The site on this target, a bacterial transcriptional activator domain-containing protein from an unclassified Limnohabitans, mixes two kinds of chemistry. Its helices present alanines, branched aliphatic residues and aromatic rings alongside arginines and acids, so a binder has to cover greasy surface without stranding the charges around it. Every structure and every effect on binding described here comes from prediction, and none has been measured.

The target sequence is: MTSLYQAMLSQAVSGQMLSMRDVSQFSAGEIRQTLADLVAANRIDLANALAAAGQSLYPESEDILAISALLAEIQQDWTTAEDMLRKLVETQGDAATPFTWRHLIRVLRCQCEPGKAMLAAQQALTQHPQDDLLREELLSLQDLVSDQLPVEASRQMH

The starting design, a 66-residue minibinder that meets the target with its second and third helices, is: MSLEEEIEKVIEELSGEEAIREARRLLEEFAREEPEDKEAFRKGKRLYRKYMVEEFEKEYEEDFGD

Trial 1 is R46K+V53E, both in the binder's third helix. Arg46 rests on the target's loop residue Asn42, and Val53 on its Ala36 and Val39. The prediction is a severe impairment, with no reliable bound structure. Burying a carboxylate against nonpolar side chains is the likelier problem, though the swaps are not tested apart.

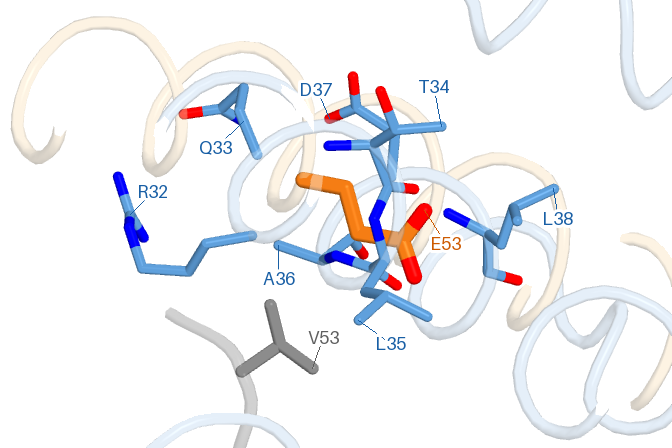
V53E laid onto the starting pose near target Ala36 and Asp37, with the old side chain gray, the new one orange and target residues blue. These views use one predicted model apiece and draw its polar contacts as dashes; only those that persist from model to model count as bonds in the text.

Trial 2 is R24I+E57K. The binder's Arg24, in the second helix, forms a salt bridge with target Glu73 and lies against Trp78 and Cys110, while its Glu57 touches target Ala36. The working design is predicted to remain by far the better binder, and the variant finds no convincing placement. Isoleucine cannot keep the salt bridge, and lysine may be repelled by target Arg32; either could be responsible.

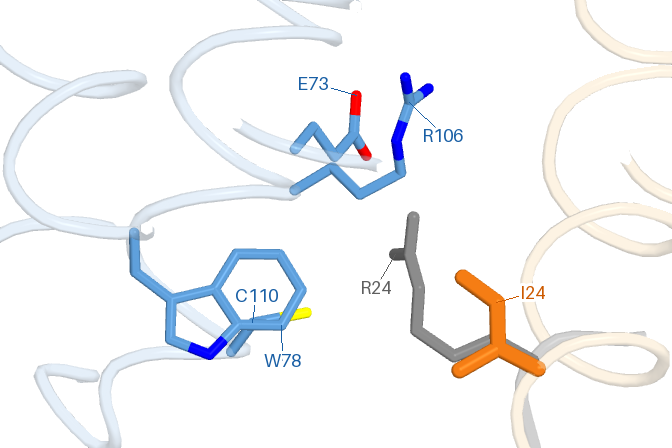
R24I laid onto the starting pose, with target Glu73, Trp78, Arg106 and Cys110.

Trial 3, F56G+Y60V, changes two aromatics on the third helix. Phe56 sits among target Ala66, Ile67, Leu70 and Phe99, and Tyr60 touches target Arg32 and Ala66 and hydrogen-bonds to Asp63. Think of the pair as a large predicted downgrade. No dependable pose emerges, plausibly because much hydrophobic contact disappears and glycine also destabilizes helices.

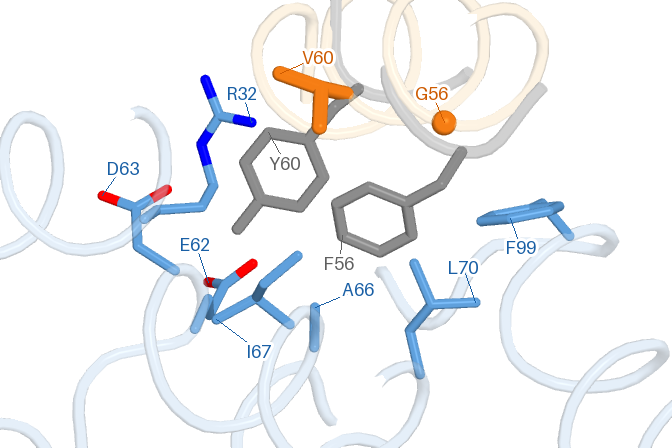
F56G+Y60V laid onto the starting pose, with target Arg32, Asp63, Ala66, Ile67, Leu70 and Phe99.

Trial 4 is I20Y+F56M. The binder's Ile20 leans on target Arg106, and Phe56 fills the hydrophobic patch just described. With both swaps, predicted binding drops sharply, and the complex is left uncertain. Flexible methionine may substitute poorly for a flat ring, or tyrosine may crowd the arginine.

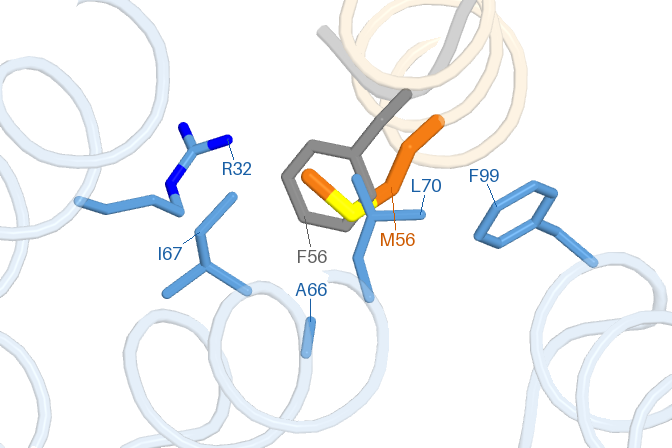
F56M beside target Ala66, Ile67, Leu70 and Phe99.

Trial 5 makes E57F alone, replacing the glutamate that touches target Ala36. The variant is predicted to lose a great deal of affinity and has no trustworthy pose. Perhaps a rigid ring fits badly at a polar edge bordered by target Arg32 and Gln33, but there are no new contacts to confirm this.

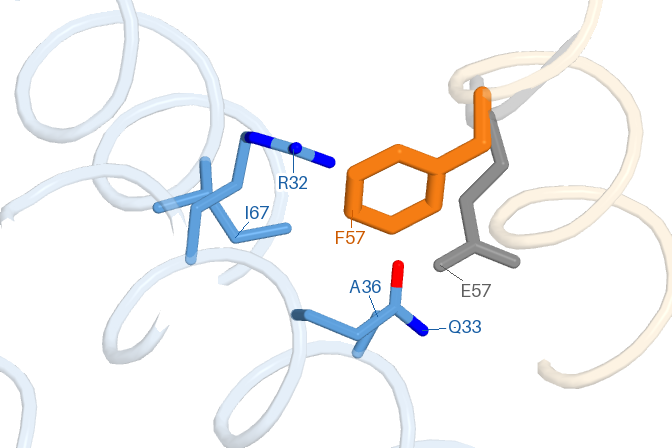
E57F near target Arg32, Gln33 and Ala36.

Trial 6 is E17A+E57D. In the second helix, Glu17 lies against target Arg102 and forms a salt bridge with Arg106; Glu57 again starts on target Ala36. The pair weakens predicted affinity. Ala17 makes no lasting contact, while Asp57 pairs with target Arg32. The new salt bridge apparently fails to make up for the contacts given up.

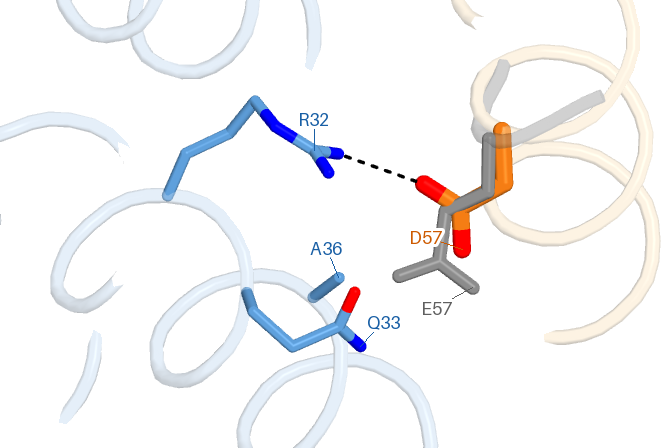
E57D with target Arg32, Gln33 and Ala36.

Trial 7 is R46F, at the arginine resting on target Asn42. The prediction is an impairment. Phe46 finds no stable partner and the binder shifts, its Glu17, Ile20 and Arg21 losing their contacts with target Arg106 and Glu137. New salt bridges, from binder Arg24 to target Glu137 and binder Glu28 to target Arg109, seem not to compensate. Why the swap disturbs the other helix is unclear.

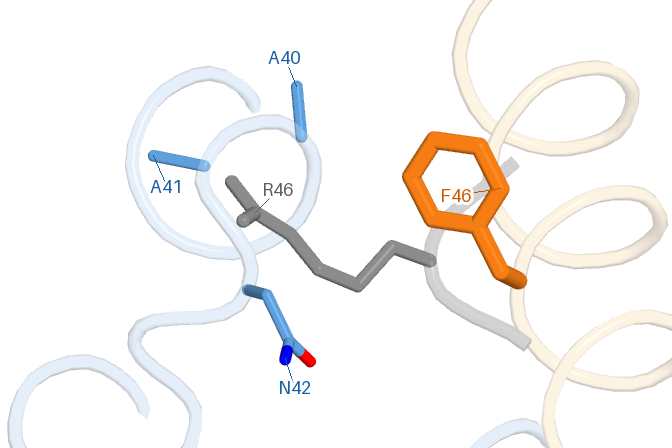
R46F near target Ala40, Ala41 and Asn42.

Trial 8 is V53A, at the valine against target Ala36 and Val39. The working design is expected to outperform this variant by a wide margin, and no credible complex forms. Alanine suits helices and adds no charge, so the likely cause is the loss of two methyl groups that fill space against the target.

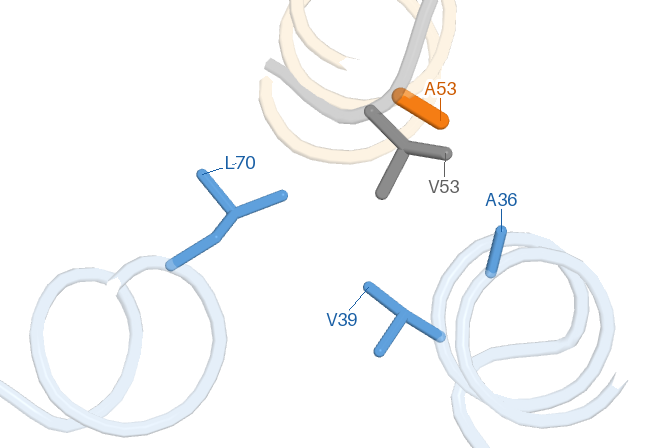
V53A laid onto the starting pose, with target Ala36, Val39 and Leu70.

Trial 9 is E17W+R49T. Glu17 pairs with target Arg106, and the third helix's Arg49 hydrogen-bonds to target Asn42 and touches Ile74. Count this as a predicted downgrade. Trp17 still lies on target Arg106 and Thr49 meets target Val39 and Ile74, but the salt bridge and hydrogen bond are gone. Packing alone seems a poor trade for these polar links.

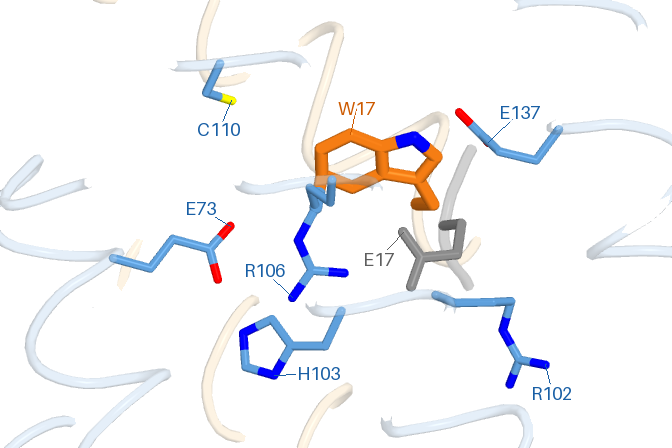
E17W among target Arg102, Arg106 and Glu137.

Trial 10 is E17N+R46Q, replacing the glutamate on target Arg102 and Arg106 and the arginine on target Asn42. Predicted binding rises sharply, and this variant becomes the working design. Asn17 hydrogen-bonds to the target's Arg102 backbone and to Arg106 and Glu137, while Gln46 keeps the Asn42 contact. Binder Arg21 and Phe56 also gain contact with target Arg109 and Arg32, respectively. An amide both donates and accepts hydrogen bonds, which may suit this mixed-charge cluster better than an acid, although neither swap can be credited alone.

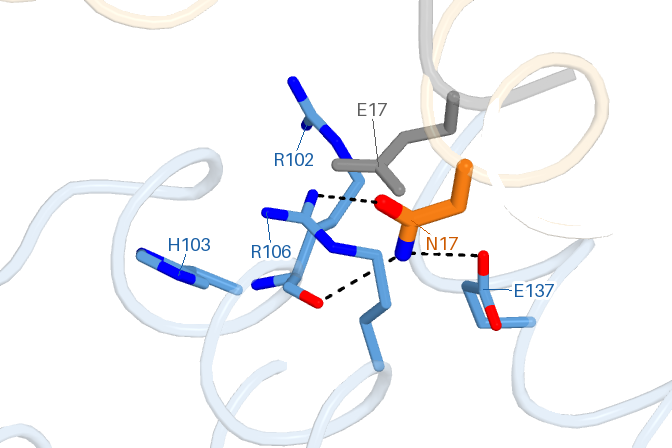
E17N with target Arg102, Arg106 and Glu137.

Trial 11 is I20W+V53L. In the working design, Ile20 touches target Arg106, and Val53 touches target Ala36, Val39 and Ala40. The variant loses much of its predicted affinity. Leu53 keeps the same partners and Trp20 adds target Cys110, but binder Arg24 loses its salt bridge to target Glu73, and binder Glu18 comes near the like-charged target Glu136. Extra bulk at either position may disturb the fit.

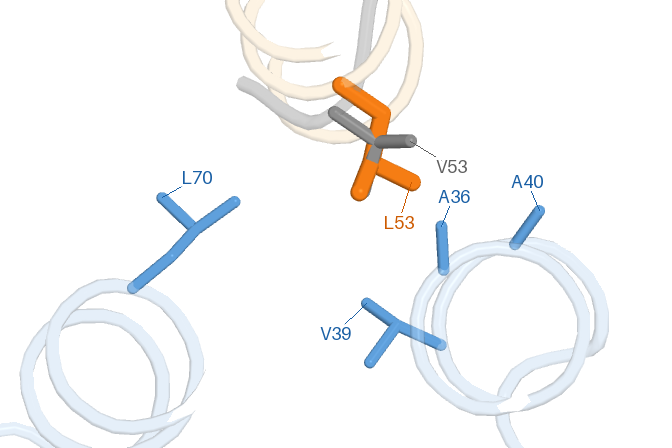
V53L against target Ala36, Val39, Ala40 and Leu70.

Trial 12 is M52K+F64I. The third helix's Met52 covers target Leu70, Glu73 and Ile74, whereas Phe64, in a binder loop, has no regular partner. Together they greatly weaken predicted affinity. Lys52 forms a salt bridge with target Glu73 but leaves Ile74 and sits near Arg106, and Ile64 only grazes target Glu62. Binder Asn17 loses its hydrogen bonds, possibly because the added charge unsettles the arginine cluster.

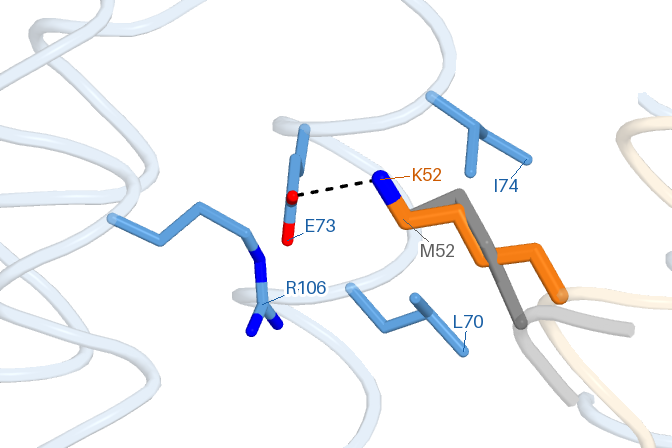
M52K with target Leu70, Glu73, Ile74 and Arg106.

Trial 13 is R21M+M52Y. The second helix's Arg21 forms a salt bridge with target Glu137 and lies along Arg109; Met52 again starts on target Leu70, Glu73 and Ile74. The predicted result is a major impairment. Met21 loses touch with the target, while Tyr52 keeps its neighbors and hydrogen-bonds to target Glu73. The pose shifts, breaking binder Arg24's salt bridge to that glutamate and Asn17's bond to the target backbone. The missing charge and the larger ring are both plausible causes.

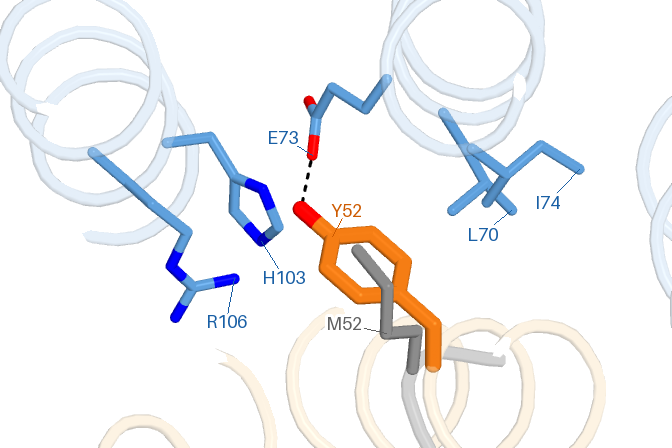
M52Y with target Leu70, Glu73, Ile74, His103 and Arg106.

Trial 14 is Y48L, at a third-helix residue with no consistent target contact. The variant is predicted to outperform the working design and takes its place, carrying all three swaps forward. Leu48 does not engage the target either. Its neighbor Arg49 gains target Val39 and releases Ile44, and binder Gln46 leaves target Asn42. The contacts do not really explain the gain, which may come indirectly from how the helix settles.

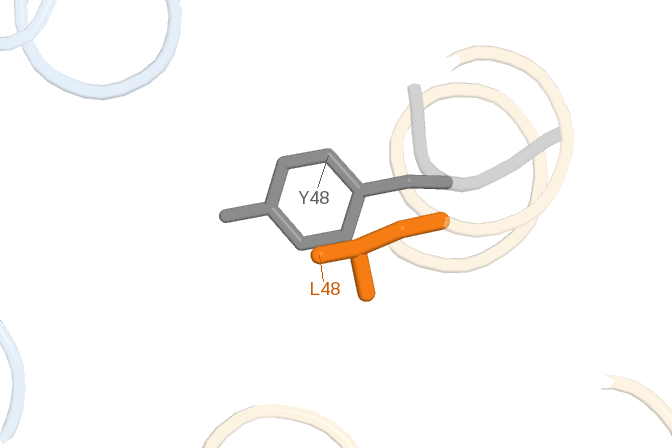
Y48L, with no target residue close enough to draw.

Trial 15 makes F56K alone, at the ring now touching target Arg32, Ala66, Ile67, Leu70 and Phe99. Treat it as a steep downgrade in predicted binding, with no well-defined complex. Lysine would bring a charge into a hydrophobic patch next to an arginine, and the earlier glycine and methionine variants are consistent with a need for the ring.

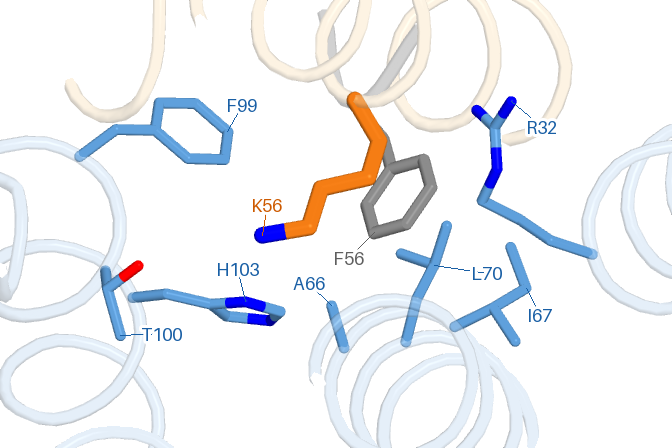
F56K among target Arg32, Ala66, Ile67, Leu70 and Phe99.

Trial 16 makes Y60V alone, where the tyrosine touches target Arg32 and Ala66. Predicted binding stays about level, and the working design keeps Tyr60. Val60 retains only the Arg32 contact, so the ring seems dispensable here. That points toward F56G as the trouble in trial 3, although Tyr60 then also had a hydrogen bond to target Asp63.

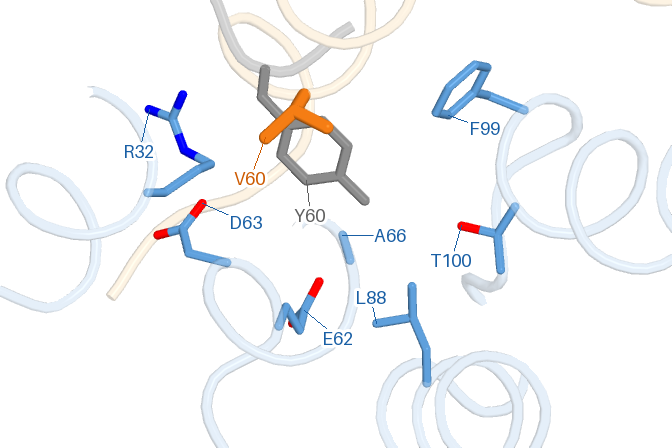
Y60V near target Arg32, Asp63 and Ala66.

Trial 17 is N17Y+Y60M. Asn17 links target Arg102, Arg106 and Glu137, and Tyr60 rests on target Arg32 and Ala66. The variant suffers a large loss of predicted affinity. Tyr17 lies on target Arg106 and hydrogen-bonds to Arg109, the pose moves, and binder Arg21 loses its salt bridge to target Glu137. Met60 keeps the same contact that valine did, so the broken network at position 17 is the likelier cause.

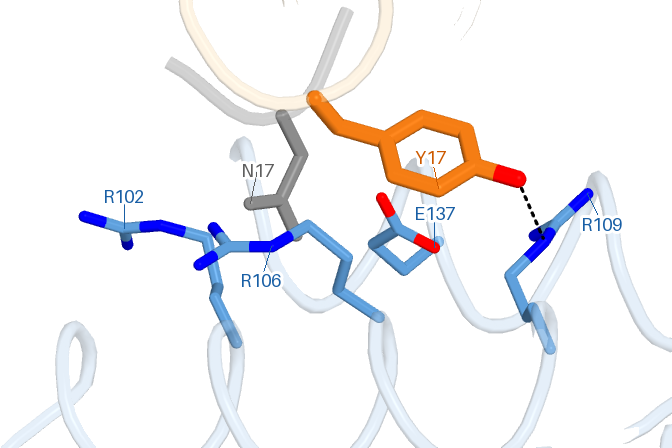
N17Y with target Arg102, Arg106, Arg109 and Glu137.

The best design overall carries E17N+R46Q+Y48L. It is predicted to bind far better than the start, with a confidently modelled interface, and its sequence is: MSLEEEIEKVIEELSGNEAIREARRLLEEFAREEPEDKEAFRKGKQLLRKYMVEEFEKEYEEDFGD

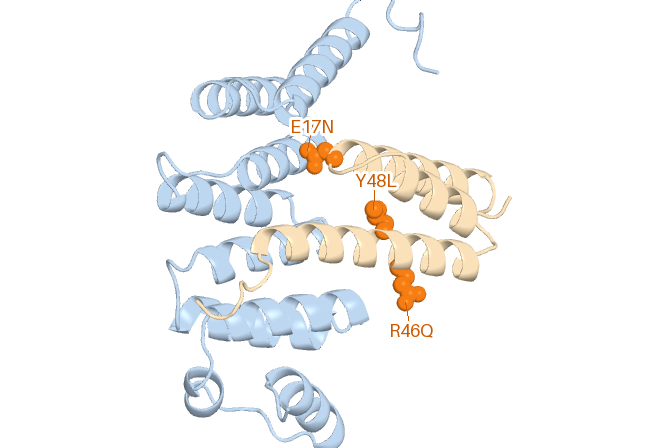
The final complex, with the target pale blue, the binder pale orange and the side chains that differ from the start as orange spheres.

For this target, the predictions favor a closely fitted hydrophobic center on the binder's third helix: phenylalanine at 56 against target Ala66, Ile67, Leu70 and Phe99, valine at 53 against target Ala36, Val39 and Ala40, and probably methionine at 52 over target Leu70. Single swaps support the first two, and argue against a charge at 56 or a smaller side chain at 53.

On the second helix they favor a small amide at 17 linking target Arg102, Arg106 and Glu137, isoleucine at 20, and arginines at 21 and 24 paired with target Glu137 and Glu73. These preferences come from paired swaps and are less certain, as is the case for keeping binder Arg49. Large aromatics at 17 or 20 appear only in variants predicted to bind less well.

At the edges, the predictions favor glutamate at 57, glutamine at 46 in company with Asn17, and leucine at 48, while position 60 tolerates valine. Avoid phenylalanine at 46 or 57, and be wary of any new salt bridge or hydrogen bond that comes at the expense of the existing network.